Biochemist: The target is prefoldin subunit 5 from Pichiaceae: MSVDLNTLQPQQLMAVKQTTQQELAHLQSSYDALNVARKKYKDCISSVNNIVKSGEQEMLVPLTSSLYVRGTNAVDKFKIDIGTGYFVEKDDKEATSFFDKRINKLSSDSGKLQALIEEKLQLLNKINGVIREKIALAQQQQQQQQQQAQQEKAGTQQDA

The starting minibinder is: SSSPEERDENQERLIAALFEYIDVGPRAAGDPEARERLIRILEDLVELFRENGMPEPAEIAREYLEFLRAQ

The two are predicted to dock like this:
């Protein structure tokens, strides 16, 4: 943050601190959600590979919940949800490439989130440092006011 | 209680909203259009986190959204 925190009033500093903490919590929870999504795409690639690897083998094909027939792998296309319920057909290499591109973007975005998180942690540390400095200055001013009050008391007590 | 297909669609919507947040968020401080888009993205994220069984992230996003609206 390029704003000079030392020019802020204590109430403004506490508001900036609270905002930073809220954003940091949101960024951290978003990072966790991206990791879950990345694992999902990795699991999708594993499933595609397992289906392709089983292509020379017989498999049981359900006709109903209780009835199966033996079949061989005729899978040459996969239906992939690209968002909002729209599906696109892709072969095994196209499906794997699609999921790999999604994983790469999630990894890049996770890196951007980590950088933002680190930036907010550094900002929070700076805010806390400025708050400590302002408390120390307020204590110095209070000591000066106590010295002035003691001199004022001495002057008024002579009249009593 | 949601079906596996409904759960997968809700997860894809959550991921899409997170991508949009990452793209828009850094620009929001200096761009009123980006700030307005950020607010809409967070509104979506609150509901999407809830639909994906993530009530704590949803509440965190809601609190952040309330702060942004107060500016």
């Amino acid at each position: 943050m390029s704003v000079d925190l030392n020019t802020l009033q204590p109430q403004q500093l506490m508001a900036v601190k609270q905002t930073t903490q809220q954003e940091l919590a949101h960024l951290q929870s978003s990072y966790d959600a991206l990791n879950v999504a990345r694992k999902k795409y990795k699991d999708c690639i594993s499933s595609v590979n397992n289906i392709v690897k089983s292509g020379e083998q017989e498999m049981l094909v359900p006709l109903t919940s209780s009835l199966y027939v033996r079949g061989t792998n005729a899978v040459d296309k996969f239906k992939i949800d690209i968002g909002t319920g729209y599906f696109v057909e892709k072969d095994d290499k196209e499906a794997t490439s699609f999921f790999d591109k999604r994983i790469n973007k999630l990894s890049s975005d996770s890196g951007k989130l980590q950088a933002l998180i680190e930036e907010k942690l550094q900002l929070l540390n700076k805010i806390n440092g400025v708050i400590r400095e302002k408390i120390a200055l307020a204590q110095q001013q209070q000591q000066q006011q106590q010295q002035q009050a003691q001199q004022e008391k001495a002057g008024t007590q002579q009249d009593a | 209680s949601s079906s596996p297909e409904e759960r997968d669609e809700n997860q894809e919507r959550l991921i899409a909203a997170l991508f949009e947040y990452i793209d828009v968020g850094p620009r929001a401080a200096g761009d009123p259009e980006a700030r307005e888009r950020l607010i809409r993205i967070l509104e979506d994220l609150v509901e999407l986190f809830r639909e994906n069984g993530m009530p704590e992230p949803a509440e965190i996003a809601r609190e952040y959204l309330e702060f942004l609206r107060a500016q």

All structures and binding effects here are computed predictions, not laboratory measurements.

The first step is Y64→H, in the binder's third helix, where the tyrosine rests against target E23 and H26. Is the binder predicted to bind better with it?

Structural biologist: No, far worse. The model cannot place the variant confidently on the target. The smaller, more polar histidine probably fails to replace the tyrosine's broad packing surface.

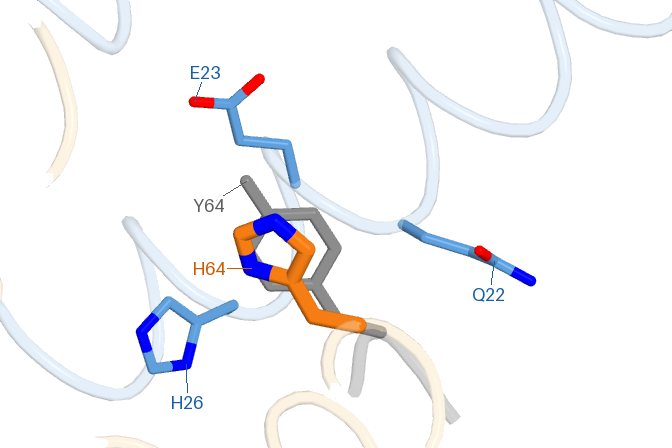
Y64→H overlaid on the earlier pose, with the old side chain gray, the new one orange, and target Q22, E23 and H26 blue. Throughout, dashed lines are the polar contacts of just the one model drawn; the text follows the consensus of the predictions, so the two can differ.

Biochemist: In the same helix, I60 touches target A25 and H26. Does I60→F leave predicted binding unchanged?

Structural biologist: No, it goes down sharply, and no reliable arrangement emerges. A rigid ring may be too bulky this close to the target helix.

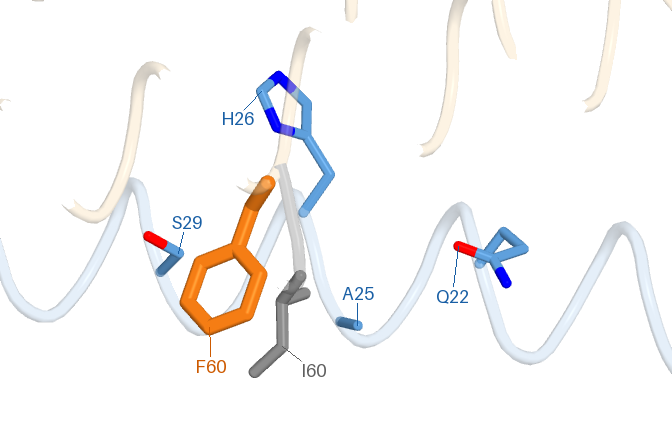
I60→F with target Q22, A25, H26 and S29.

Biochemist: L18, in the binder's first helix, lies against target S30 and L34. How does modelled binding shift, if at all, with L18→F?

Structural biologist: It shifts far downward, and the binder's placement becomes uncertain. Both residues are hydrophobic, so size or shape is the likely problem.

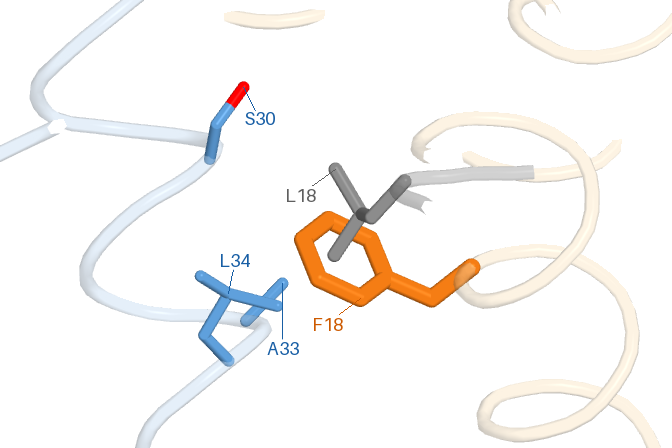
L18→F with target S30, A33 and L34.

Biochemist: Further along that helix, G25 makes no lasting contact with the target. Is G25→F predicted to be harmful or helpful?

Structural biologist: Very helpful, apparently, and this variant becomes the incumbent, the design that further mutations build on. The ring meets target E23, L27, L116 and K120, probably covering a patch of leucines and side-chain carbons that glycine leaves bare. Binder Y21 also gains a hydrogen bond to target H26, and binder P26 reaches target L116.

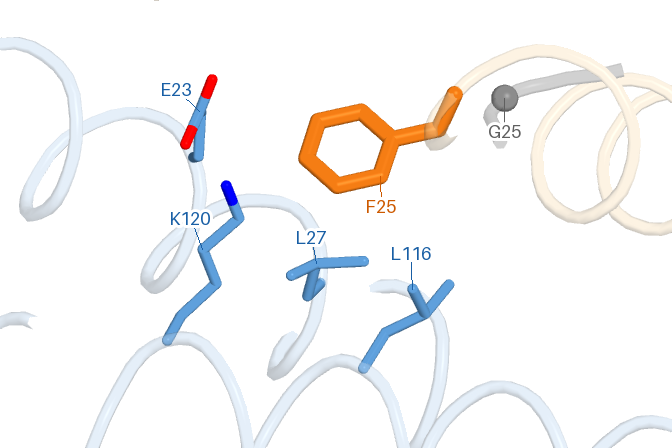
G25→F with target E23, L27, L116 and K120.

Biochemist: Back at binder I60, beside target A25 and H26, does I60→H leave the expected affinity intact?

Structural biologist: No, it drops steeply, with no trustworthy pose. Both rings tried here fare badly, which suggests that the site suits a compact aliphatic side chain.

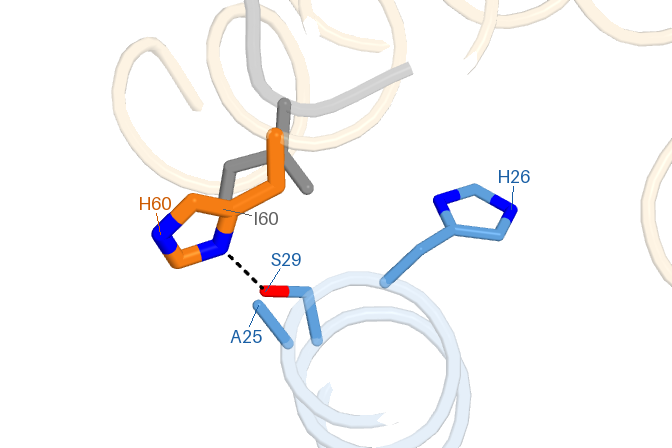
I60→H with target A25, H26 and S29.

Biochemist: Its neighbour A61 only grazes target H26. Does the model have the binder binding better with A61→H?

Structural biologist: No, much worse. The histidine hydrogen-bonds to target H26 and S30 and presses against H26 and S29, while binder P57 loses target S29. The added bulk may disturb a close fit between helices, outweighing the new bonds.

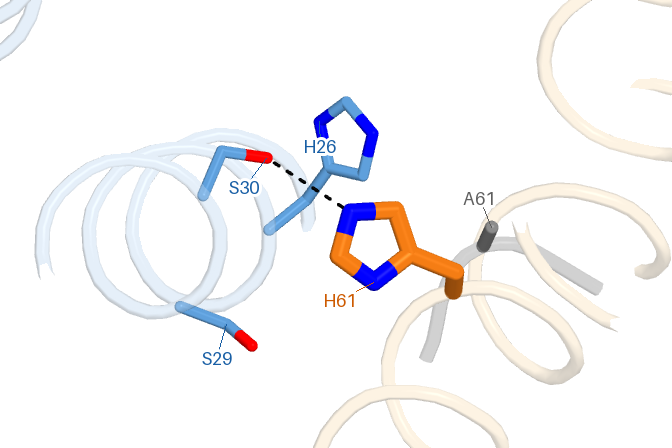
A61→H with target H26, S29 and S30.

Biochemist: Y21, in the binder's first helix, hydrogen-bonds to target H26 and leans on both H26 and L27. Does Y21→F leave computed binding unchanged?

Structural biologist: No, it goes down a long way. The binder shifts, F21 has no stable contact, and binder P57 and F67 lose target S29 and Q18, respectively. Only a hydroxyl is removed, but with the whole pose moving, the lost hydrogen bond need not be the cause.

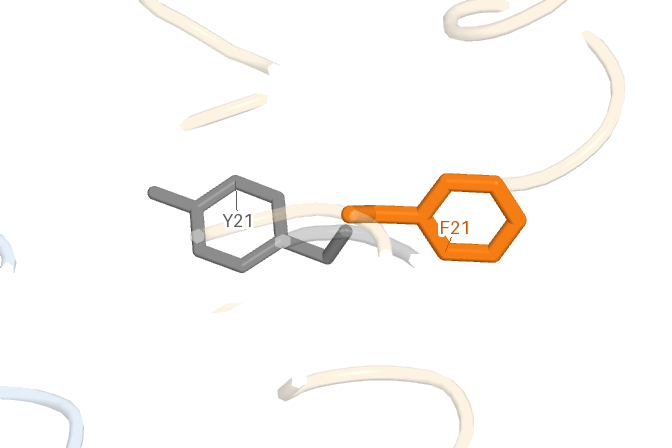
Y21→F with the old binder overlaid on the new pose and no target residue near enough to draw.

Biochemist: Also in the first helix, F19 sits against target K105, L106 and D109. Can you tell me how predicted binding shifts with F19→E?

Structural biologist: It shifts upward, so the incumbent now carries E19 along with F25. The glutamate forms a salt bridge with target K105 and still touches D109, despite their like charges. This largely charged patch may be a poor home for an aromatic ring.

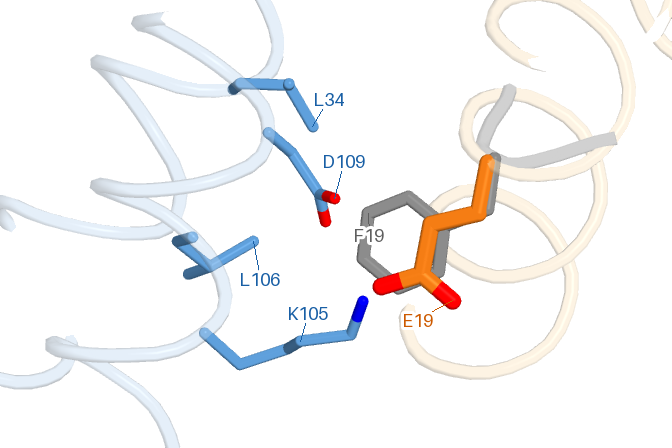
F19→E with target L34, K105, L106 and D109.

Biochemist: Returning to binder A61 and its faint contact with target H26, is A61→S harmful or helpful in the model?

Structural biologist: Neither, apparently, so alanine stays. Serine hydrogen-bonds to target H26, and binder Y21 and I60 gain target S30 and S29, while binder M54 and P57 lose target A33 and S29. Serine seems small enough to fit, with gains and losses roughly cancelling.

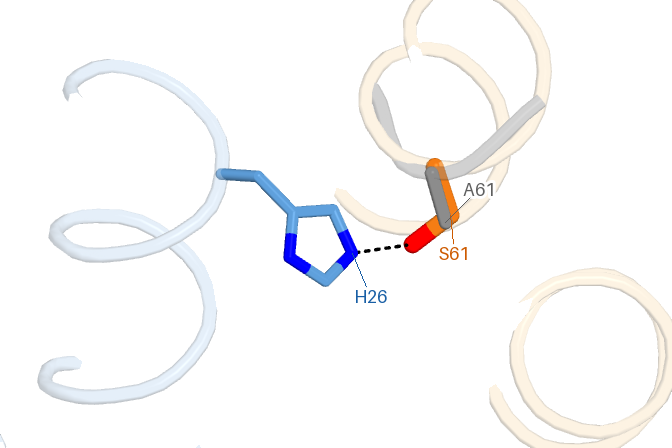
A61→S with target H26.

Biochemist: Does A61→I, replacing that same alanine, leave predicted affinity intact?

Structural biologist: No, it drops heavily. Isoleucine still only brushes target H26. Binder F25 gains contact with that histidine and binder Y64 hydrogen-bonds to target E23, but the E19 salt bridge goes, and binder I15 and L42 lose target L106 and H26. As with histidine, extra bulk here seems to unsettle the wider interface.

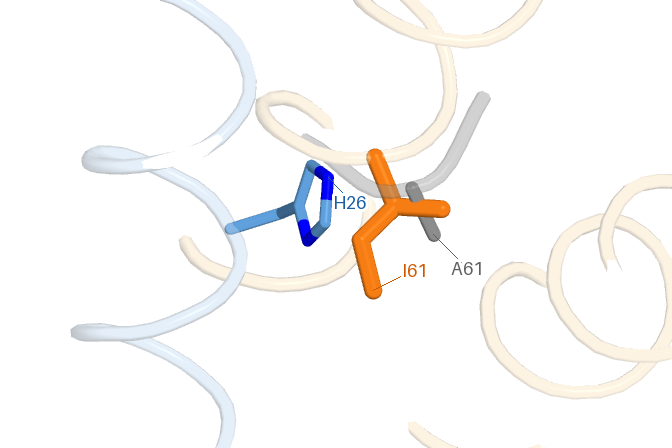
A61→I with target H26.

Biochemist: E12, in the binder's first helix, has a hydrogen bond to target Y41 and a salt bridge with target R102. Is binding expected to be better with E12→Y?

Structural biologist: No, far worse. The binder sits differently, and the tyrosine finds no consistent partner. The carboxylate probably anchors this end of the helix in a way a neutral ring cannot.

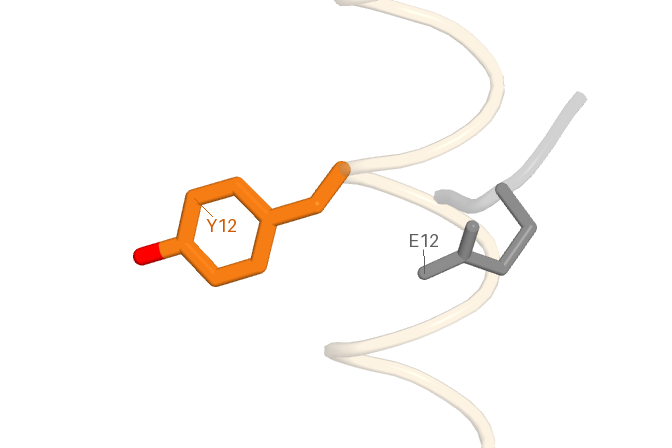
E12→Y with the old binder overlaid on the new pose and no target residue near enough to draw.

Biochemist: Does Y21→M leave modelled binding unchanged, given the tyrosine's hydrogen bond to target H26 and its packing against H26 and L27?

Structural biologist: Yes, essentially unchanged, and the incumbent keeps tyrosine. Methionine touches both target residues without the hydrogen bond, so that bond appears dispensable. The contacts do not explain why phenylalanine fares so much worse.

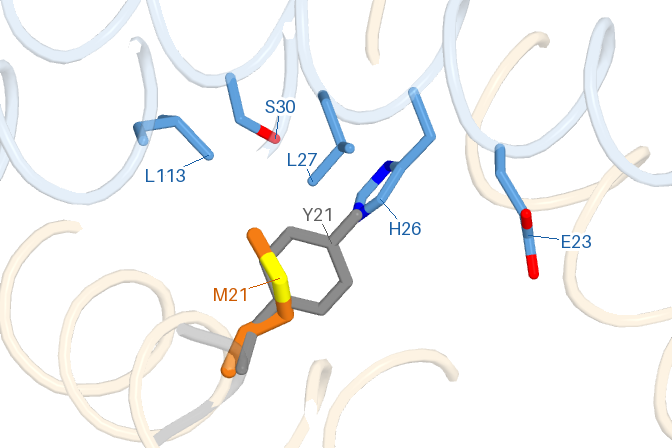
Y21→M with target E23, H26, L27, S30 and L113.

Biochemist: F67, in the binder's third helix, covers target Q18, T19 and Q22. Which way, if any, does computed binding shift with F67→N?

Structural biologist: Strongly downward, leaving no dependable pose. Even polar residues offer carbon atoms to pack against, and the small asparagine probably cannot span them as the ring does.

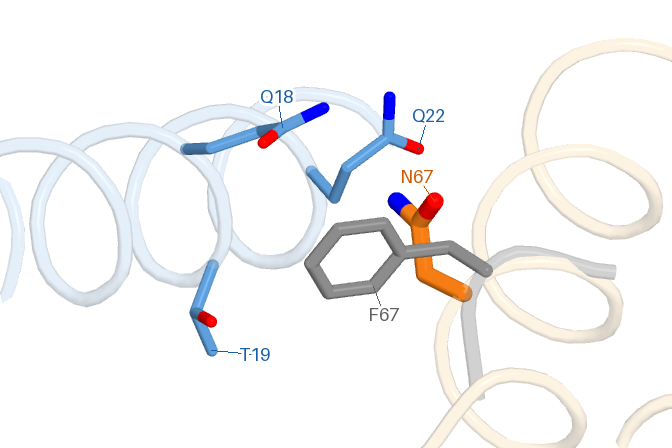
F67→N overlaid on the earlier pose, with target Q18, T19 and Q22.

Biochemist: S2, in the binder's opening loop, has no regular target contact. Is S2→D predicted to be harmful or helpful?

Structural biologist: Neither, apparently, and it is not kept. Aspartate finds no steady partner either, although binder E5 picks up target F87. Position 2 probably lies outside the interface.

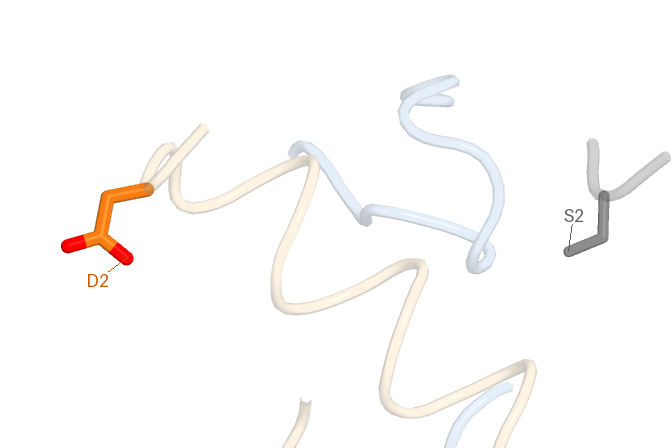
S2→D with the old binder overlaid on the new pose and no target residue near enough to draw.

Biochemist: Binder E19 pairs with target K105 and touches target D109. Does E19→D leave the expected affinity intact?

Structural biologist: Yes, it is about the same, and E19 stays. The shorter aspartate keeps the salt bridge and remains near the like charge of D109 without packing against it, so that packing seems to count for little.

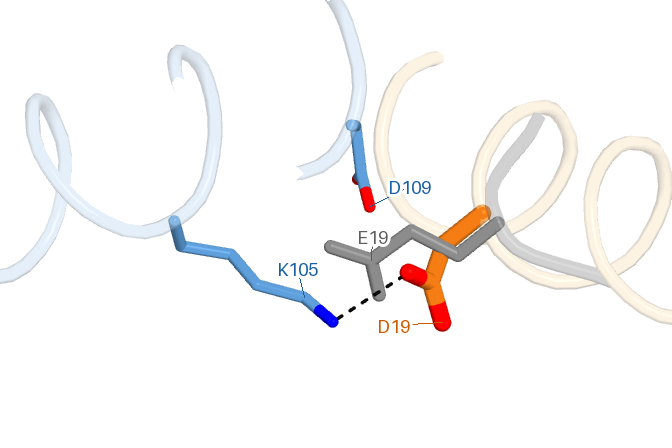
E19→D with target K105 and D109.

Biochemist: E19→G removes that salt-bridging side chain altogether. Is the binder predicted to bind better?

Structural biologist: No, about the same, so the incumbent stands. Glycine makes no salt bridge and hardly reaches target D109. This suggests that the earlier gain owes more to removing phenylalanine than to adding a charge pair.

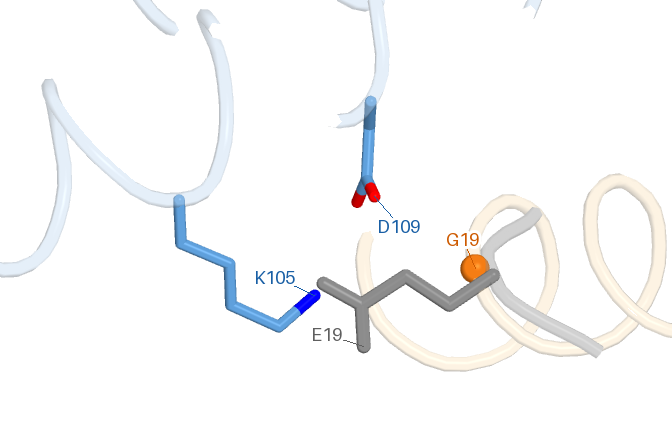
E19→G with target K105 and D109.

Biochemist: D8, in the loop before the binder's first helix, just skims target G83. Does D8→A leave modelled binding unchanged?

Structural biologist: No, it goes down greatly, and the model cannot settle on a placement. So light a contact does not explain this. The aspartate might stabilize the start of the binder's helix, but that is conjecture.

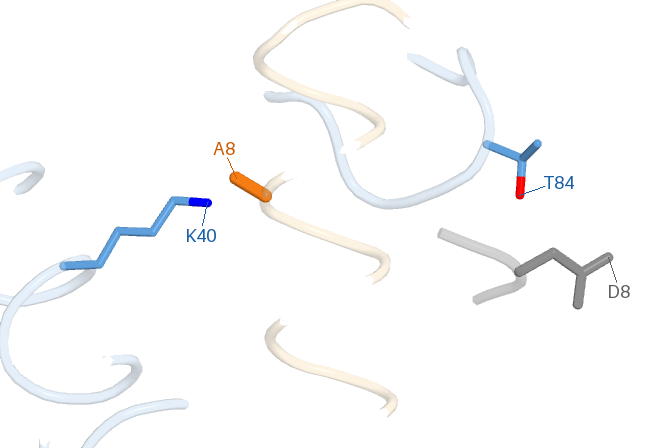
D8→A overlaid on the earlier pose, with target K40 and T84.

Biochemist: L45, in the binder's second helix, makes marginal contact with target H26. How does predicted binding shift, if at all, with L45→H?

Structural biologist: It shifts far downward. The pose moves, with the histidine touching target L34 and D109 and hydrogen-bonding to the latter. Binder I15 loses target L106, and binder Y21 loses its bond to target H26. A polar ring may disrupt the packing that holds the binder's helices in place.

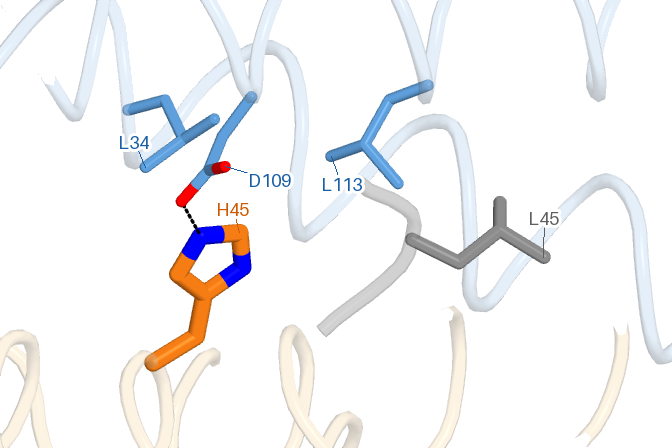
L45→H with the old binder overlaid on the new pose, beside target L34, D109 and L113.

Biochemist: Which design ranks best overall?

Structural biologist: The one carrying G25→F and F19→E. It is predicted to bind far better than the start, with a confidently modelled interface, and its sequence is: SSSPEERDENQERLIAALEEYIDVFPRAAGDPEARERLIRILEDLVELFRENGMPEPAEIAREYLEFLRAQ

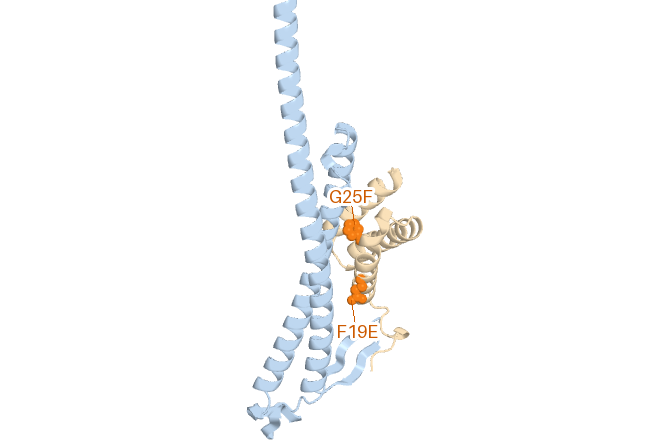
The final complex, with the target pale blue, the binder pale orange, and the side chains from G25→F and F19→E as orange spheres.

Biochemist: What does this target want from a binder?

Structural biologist: The predictions favor a well-fitted hydrophobic face with a polar anchor. On the binder's first helix, that means a large nonpolar group like F25 over target L27 and L116, leucine at 18, tyrosine or methionine at 21, and acidic E12 facing target Y41 and R102. Binder I15 and I22 add packing, though neither is varied. Binder position 19 does about equally well with glutamate, aspartate or glycine, and less well with phenylalanine.

On the third helix, they favor aliphatic I60, a small residue at 61, and the large aromatics Y64 and F67, together lining the target from Q18 to H26. They disfavor phenylalanine at binder positions 18 and 21, rings at 60, bulk at 61, tyrosine at 12, and smaller polar residues at 64 and 67. They also favor keeping binder D8 and L45, little as these touch the target.